# Side-chain swaps in a nanobody against a DUF1330 protein

The target is a DUF1330 domain-containing protein from Novosphingobium. The site centers on a largely hydrophobic helical face, together with the adjoining loop and nearby strands.

Target sequence: MASYVLSMMNKHDLAKYGEYMAQGFVSLEGLPFEVVVGENLETLEGTAPGSSVVLMKFPDKDAAMKWYRSEAYQKAIPIRHQAAETIFAVHFTDDQ

Starting nanobody (VHH): EVQLVESGGGLVQAGGSLRLSCVASGITLSKNTLAWYRQPPGNERDWVATIFRDFIAYADSVKGRFTVSRDNAKNTLYLQMNSLEPEDTATYYCWDARKDIWGQGTLVTVSS

Here is the predicted structure of the unmutated complex.
Amino acid sequence: MASYVLSMMNKHDLAKYGEYMAQGFVSLEGLPFEVVVGENLETLEGTAPGSSVVLMKFPDKDAAMKWYRSEAYQKAIPIRHQAAETIFAVHFTDDQ
Amino acid sequence: EVQLVESGGGLVQAGGSLRLSCVASGITLSKNTLAWYRQPPGNERDWVATIFRDFIAYADSVKGRFTVSRDNAKNTLYLQMNSLEPEDTATYYCWDARKDIWGQGTLVTVSS
Repeated sequence: MASYVLSMMNKHDLAKYGEYMAQGFVSLEGLPFEVVVGENLETLEGTAPGSSVVLMKFPDKDAAMKWYRSEAYQKAIPIRHQAAETIFAVHFTDDQ
Repeated sequence: EVQLVESGGGLVQAGGSLRLSCVASGITLSKNTLAWYRQPPGNERDWVATIFRDFIAYADSVKGRFTVSRDNAKNTLYLQMNSLEPEDTATYYCWDARKDIWGQGTLVTVSS
């Protein structure tokens, strides 16, 4: 089953977010993943608490957790926190 | 051994264009995270752009004027700089983010 990591955030320092992206990409080098980034959200129902979304797809949960818990990604997390307010970051699987 | 060598800097009038090259050895550009940074005289090194696979991000100050590209056959990263302004004067560096390796830099001077 494929694994997904979905996050939503409000960016308040785009230059710092660029630094996070570089370190985040380093953490993904050599890993199988797909990513979709949404920046221009259109609210269809309810209230969206953030303005940016990132959806990542990994082949399985072990791959997703290996990435998330990697030393490289863990070092990038403080940079993301300096650049953006994280609304949530969640993992789920495709149970189809 | 990983080595990055920048070239293409020089003196240019405001409004002009330059293309910088970064030739890499010891790494495969299509698999690595690479970036351009610049250091204005007497200032800190500023982020310009990052490329990883098909993902490219730019600093707001250069969006629409600068373009990153690569030639995998030549293992070369490019920075096309258009509509240059005096504020773009800096030493430009190519950086491999994983190895934390910098090139020697290439100086760009934009005259008014």

Numbering runs sequentially along each chain, not by an antibody scheme. Every structure and every effect on binding described here comes from computation, not experiment.

At the start, the binder's CDR2 lies across target M21, A22, F25, L28, E29, F33 and V35. Binder T33 in CDR1 hydrogen-bonds to target E29 and the V26 backbone, CDR3 reaches the same pair, and framework W47 rests on target G18. Each mutant is built on the incumbent, the best design so far, and compared with it.

## 1. F55Y+A97L

Binder F55 in CDR2 rests against target F25 and V35, while A97 in CDR3 grazes target Q23 and V26. Checked in silico, F55Y+A97L looks like a major downgrade. No reliable binding mode emerges. A hydroxyl on a hydrophobic patch or extra bulk beside the helix could be responsible, but the pair does not separate them. Both swaps are dropped.

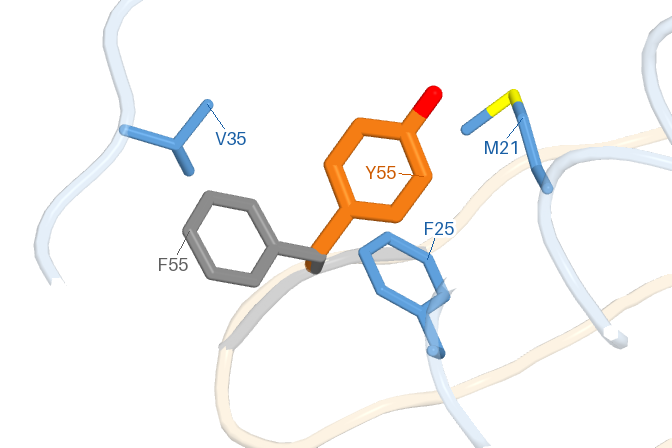
F55Y near target M21, F25 and V35, overlaid on the earlier pose, with the old side chain gray, the new one orange and target residues blue. Here and below, any dashes link polar atoms that lie close in one sampled model; the text follows the consensus of the predictions, so the two can differ.

## 2. T50G+R53S

In CDR2, T50 contacts target A22 and R53 lies against target F33. Relative to the incumbent, T50G+R53S makes the predicted interaction weaker. The mutant cannot be placed with confidence. Both swaps remove side-chain surface, and glycine may also loosen the backbone, so either could contribute. The starting design stays.

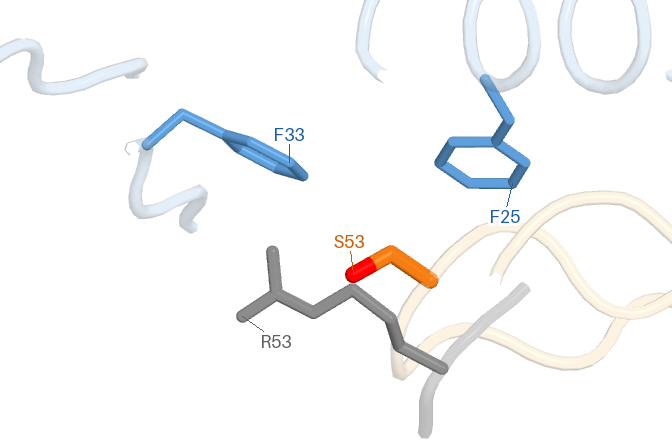
R53S near target F25 and F33, overlaid on the earlier pose.

## 3. F52L

Binder F52 in CDR2 sits among target F25, L28, E29 and F33. The F52L substitution enhances predicted affinity. Leucine keeps the same partners, although binder T33 loses touch with target A22. A smaller, more flexible hydrophobic side chain may settle between the target's aromatic rings more easily than another ring does. F52L is carried forward.

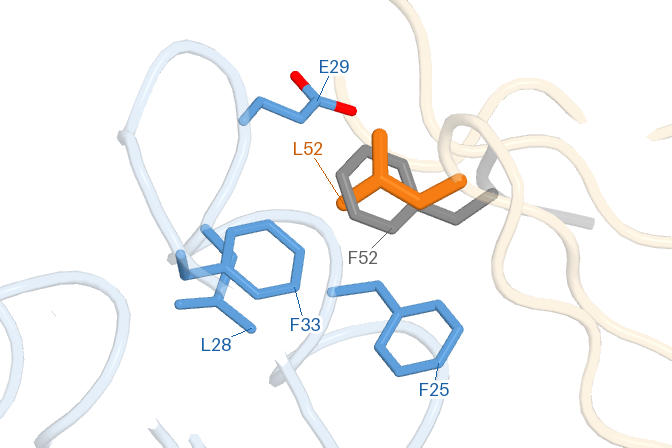
F52L with target F25, L28, E29 and F33.

## 4. R98N

R98 in CDR3 contacts target E29, forms a salt bridge with it and hydrogen-bonds to the target V26 backbone. When R98N is modeled, the complex is strongly destabilized, and its arrangement becomes uncertain. Asparagine is short and neutral, so it probably lacks both the reach and the charge that suit this acidic edge of the site. R98 stays.

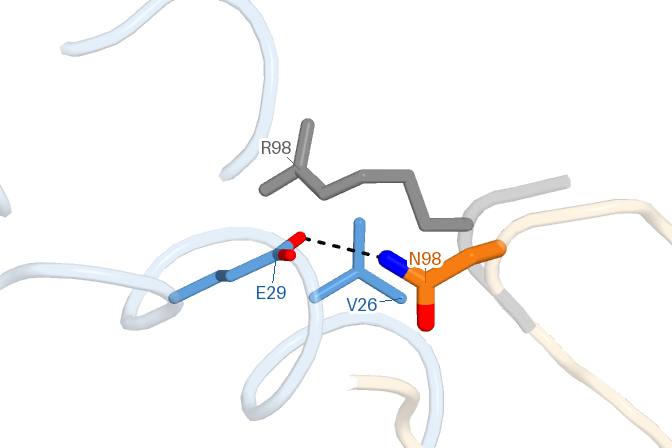
R98N with target V26 and E29.

## 5. L52I

Binder L52 occupies the space bounded by target F25, L28, E29 and F33. The L52I variant's predicted grip is far looser than before, with no dependable pose. The two residues are isomers, which points to shape: isoleucine branches right next to the backbone, where it may crowd its neighbors or distort CDR2. L52 stays.

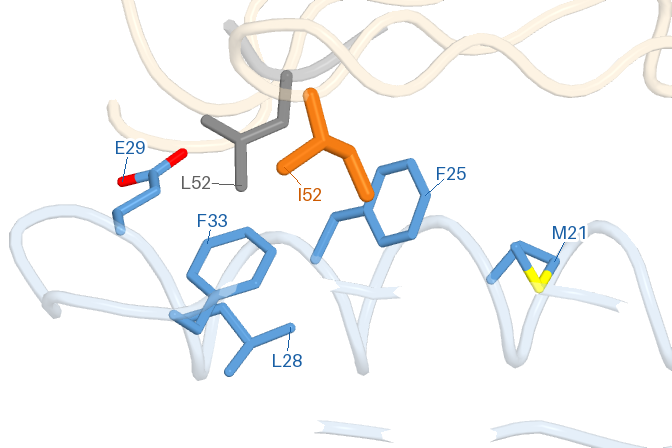
L52I overlaid on the earlier pose, near target M21, F25, L28, E29 and F33.

## 6. F55L

In the incumbent, F55 touches target F25, V35 and V37. Checked in silico, F55L looks like an upgrade. Leucine keeps target F25 and V35, gives up V37 and picks up F33. It now shares F25 and F33 with binder L52, suggesting a more compact hydrophobic cluster. F55L joins F52L in the incumbent.

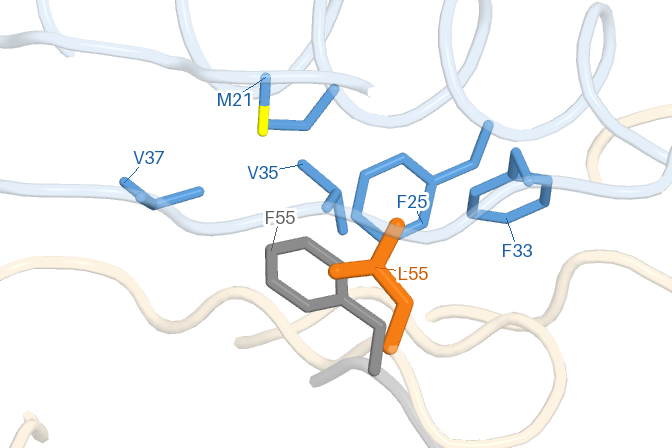
F55L with target M21, F25, F33, V35 and V37.

## 7. I56L

I56 in CDR2 has no lasting contact with the target. Relative to the incumbent, I56L makes the computed interaction much weaker. Leucine makes no regular contact either, so the contacts do not explain the loss. An indirect effect on the shape of CDR2 is possible. I56 stays.

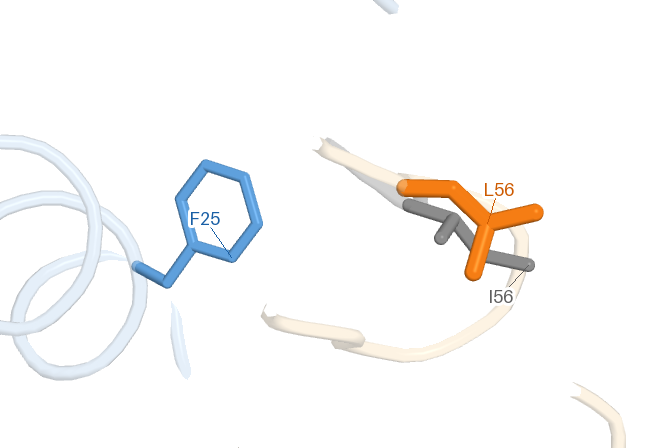
I56L near target F25.

## 8. I56V+R98W

Binder I56 stays clear of the target, whereas R98 contacts target V26, bonds to its backbone and pairs with E29. The I56V+R98W combination sharply reduces predicted affinity. The nanobody adopts a different pose, with W98 against target V36, V37 and G38, and V56 skimming F25 and E29. Losing arginine's polar anchoring may let it relocate, though valine's part is unresolved. Neither swap is kept.

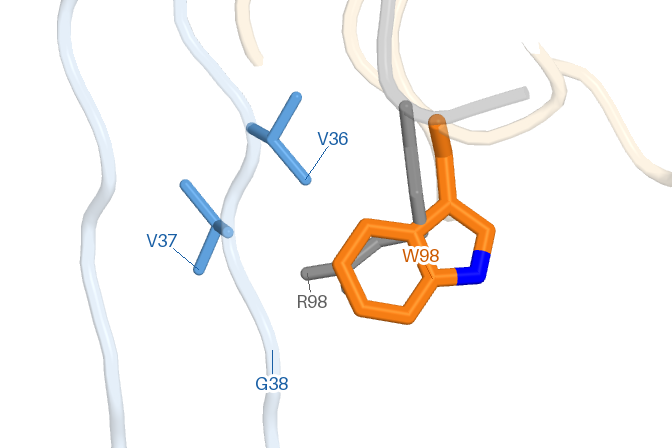
R98W with target V36, V37 and G38, the old binder overlaid on the new pose.

## 9. L52I

This swap returns with leucine now at binder position 55, and L52 still meeting target F25, L28, E29 and F33. When L52I is modeled, the complex is severely destabilized and again has no trustworthy pose. Shrinking the neighboring side chain apparently does not make room for the early branch. L52 is retained.

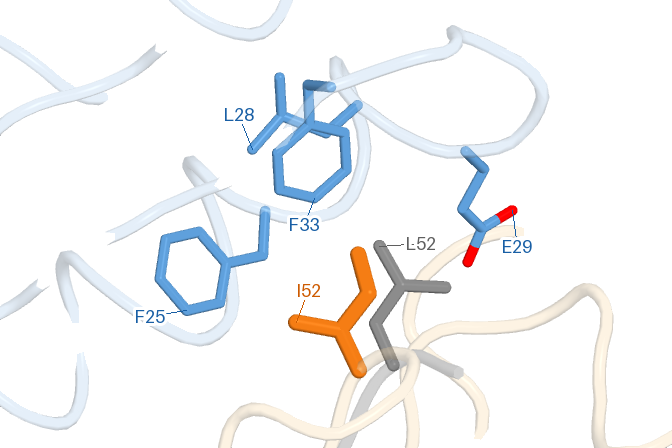
L52I with target F25, L28, E29 and F33.

## 10. N32S+R98I

N32 in CDR1 brushes target E29, while R98 engages both V26 and E29. The N32S+R98I variant's modeled grip is much looser than before, and its placement is unclear. Isoleucine can offer neither a charge nor a side-chain hydrogen bond, making it the likelier cause, but serine is not tested alone. Both are discarded.

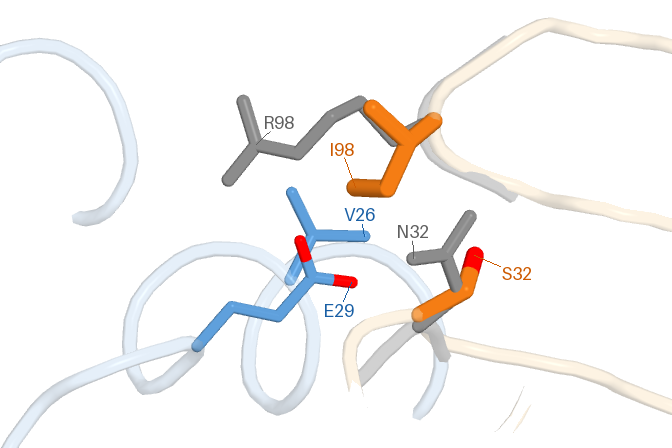
R98I and N32S overlaid on the earlier pose, near target V26 and E29.

## 11. I51V

I51 in CDR2 makes only glancing contact with target F25. Checked in silico, I51V looks like a large downgrade. Valine keeps that faint contact, so the interface offers no explanation. This position usually faces a nanobody's core, where the missing carbon might leave CDR2 less well supported. I51 stays.

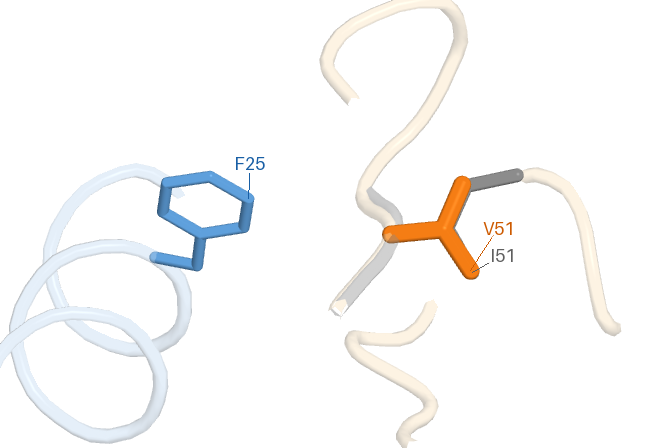
I51V near target F25.

## 12. L55T

Binder L55 lies against target F25, F33 and V35. Relative to the incumbent, L55T leaves the predicted interaction about as strong. Threonine reaches the same residues, perhaps using its methyl group while its hydroxyl stays exposed. The position evidently tolerates a smaller, partly polar side chain. With no clear gain, L55 remains.

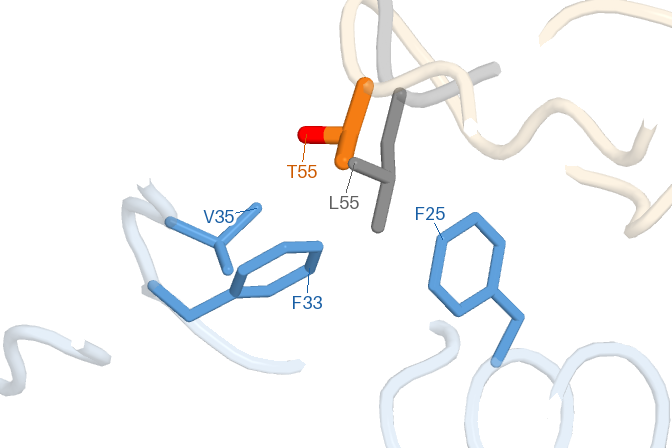
L55T with target F25, F33 and V35.

## 13. L52Y+L55Q

Both binder leucines touch target F25 and F33, with L52 also reaching L28 and E29, and L55 reaching V35. The L52Y+L55Q combination greatly reduces predicted affinity. The pose shifts: Y52 hydrogen-bonds to the target G30 backbone but loses L28, and Q55 loses F33.

Elsewhere, binder T50 gains target A22, but A57 leaves target M21, and binder T33 and R53 lose their bonds to the backbones of target F25 and F33, respectively. The new hydrogen bond seems poor compensation for disturbing the cluster. Both leucines stay.

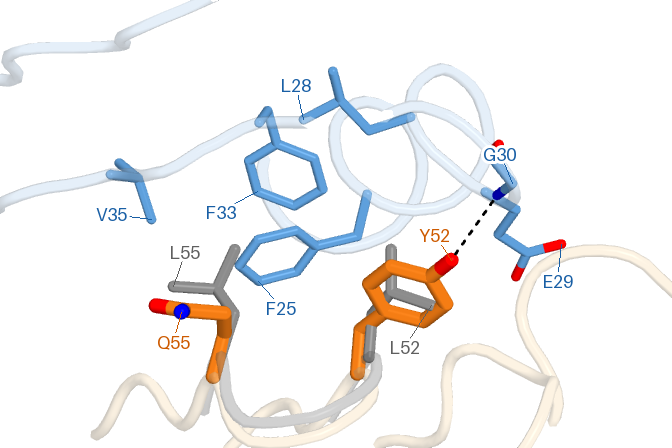
L52Y and L55Q with target F25, L28, E29, G30, F33 and V35.

## 14. A97F+R98M

In CDR3, A97 lightly touches target A22 and V26, next to R98 and its links to V26 and E29. When A97F+R98M is modeled, the complex is heavily destabilized, with no convincing arrangement. Methionine keeps much of arginine's length without its charge, and phenylalanine may collide with the helix. Either could account for the result, and neither is kept.

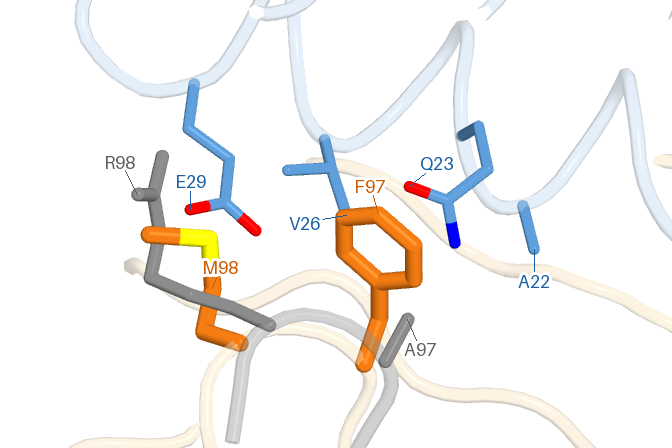
A97F and R98M overlaid on the earlier pose, near target A22, Q23, V26 and E29.

## 15. A97L+R98N

The same CDR3 pair changes, A97 beside target A22 and V26, and R98 at V26 and E29. The A97L+R98N variant's predicted grip is far looser than before, and no pose is well defined. R98N was already costly alone in mutant 4, so this says little about leucine except that it provides no rescue. The incumbent stands.

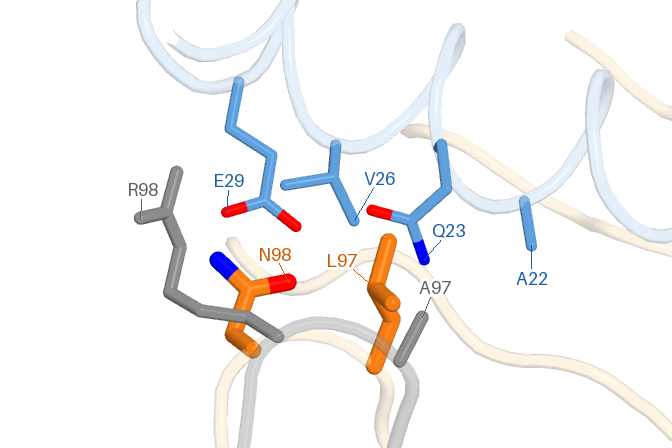
A97L and R98N overlaid on the earlier pose, near target A22, Q23, V26 and E29.

## 16. T50L+L55I

Binder T50 now contacts target M21 and F25, while L55 covers F25, F33 and V35. Checked in silico, T50L+L55I looks like a steep downgrade. L50 adds target A22, I55 keeps leucine's partners, and binder R98 gains contact with target E29. However, framework K63 loses its salt bridge to target E39.

Since position 55 tolerated threonine, which branches like isoleucine, added bulk at 50 is the more plausible cause, though it is not isolated. Both swaps are dropped.

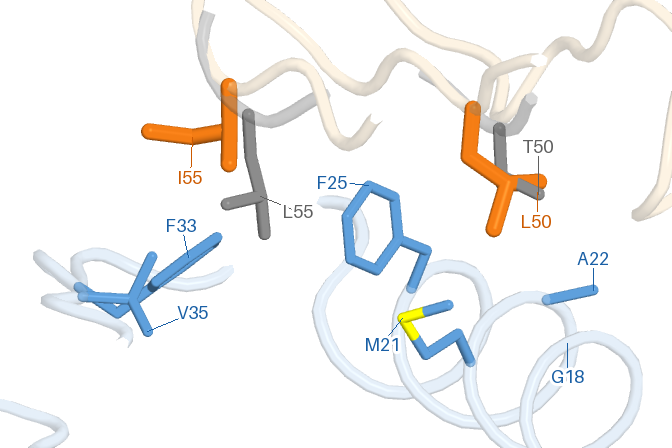
T50L and L55I with target G18, M21, A22, F25, F33 and V35.

## 17. R53Q

R53 in CDR2 lies against target F33 and hydrogen-bonds to the backbones of L31 and F33. Relative to the incumbent, R53Q makes the predicted interaction much weaker. Glutamine holds no persistent contact. Arginine's reach and multiple hydrogen-bond donors probably let it fasten this loop in a way shorter side chains cannot, which also fits mutant 2. R53 stays.

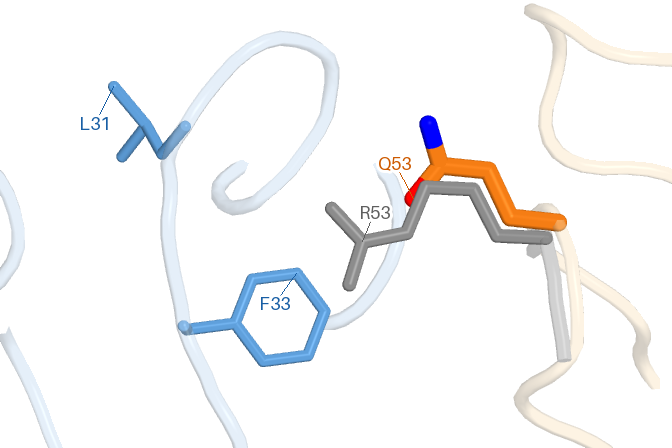
R53Q with target L31 and F33.

## 18. N32V+R98K

Binder N32 grazes target E29, and R98 contacts V26, bonds to its backbone and forms the E29 salt bridge. The N32V+R98K combination enhances predicted affinity. V32 still only skims E29, and K98 keeps the V26 contact without the hydrogen bond or salt bridge. In the framework, W47 gains target Y17 and D60 forms a salt bridge with target K11.

The E29 salt bridge is therefore dispensable in this model. Lysine may preserve useful length and charge while letting the framework settle closer, but the gain cannot be assigned to either swap. Both are carried forward.

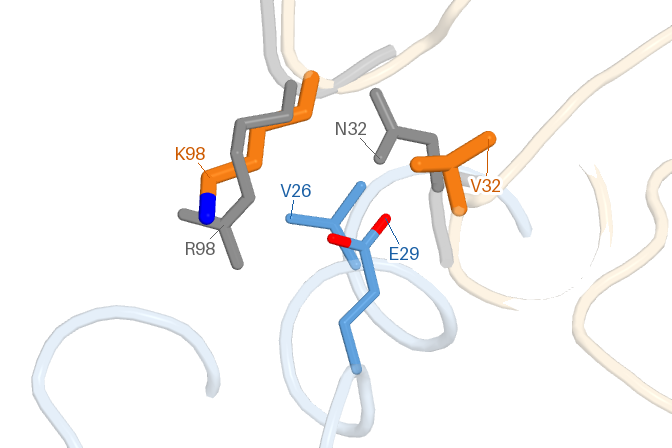
R98K and N32V with target V26 and E29.

## 19. L52I

With V32 and K98 in place, binder L52 still sits among target F25, L28, E29 and F33. When L52I is modeled, the complex is greatly destabilized and cannot be positioned reliably. The same result in three backgrounds supports a local shape requirement. L52 stays.

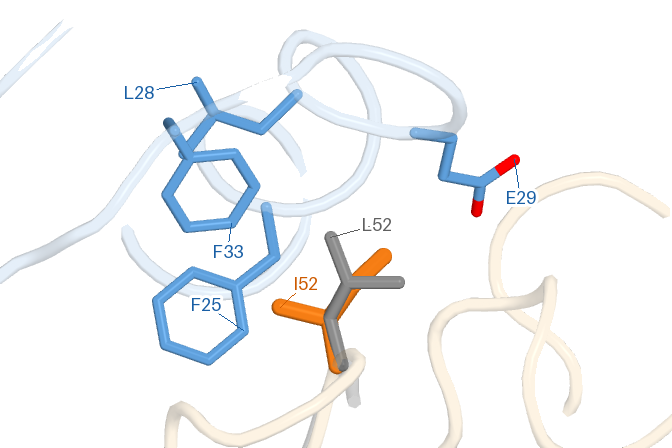
L52I overlaid on the earlier pose, near target F25, L28, E29 and F33.

## What this target wants

The best design is mutant 18, carrying N32V+F52L+F55L+R98K. It is predicted to bind far better than the start, with a confidently modeled interface.

Final sequence: EVQLVESGGGLVQAGGSLRLSCVASGITLSKVTLAWYRQPPGNERDWVATILRDLIAYADSVKGRFTVSRDNAKNTLYLQMNSLEPEDTATYYCWDAKKDIWGQGTLVTVSS

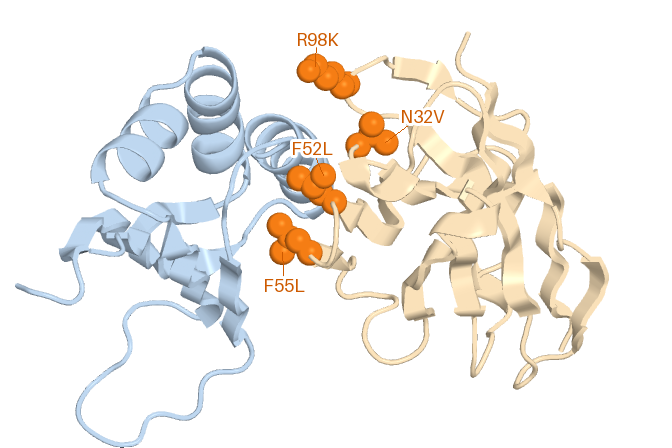
The whole final complex, with the target pale blue, the binder pale orange and side chains that differ from the start as orange spheres.

The predictions favor compact hydrophobic side chains around target F25 and F33: leucine at binder 52, and leucine or threonine at 55. They also favor arginine at 53 to bond with the target's loop backbone. At 98 they favor a long, positive side chain beside target V26, even without a salt bridge. Lysine there is supported only together with V32.

Other binder contacts in the model are worth preserving, although none is tested alone. T33 hydrogen-bonds to target V26 and E29, while the small T50 and A57 lie against target M21 and F25. W47 covers target Y17, G18 and M21, and W95 meets target A22. Binder D60 and K63 pair with target K11 and E39, respectively, though each also sits near a like charge.

The predictions argue against isoleucine at binder 52, glutamine at 53, neutral residues at 98, and even conservative swaps at I51 and I56. Larger residues at 50 or 97, glycine at 50, and tyrosine or glutamine in the 52/55 cluster are also best treated with caution, although they fare poorly only in combinations that leave their own effects unknown.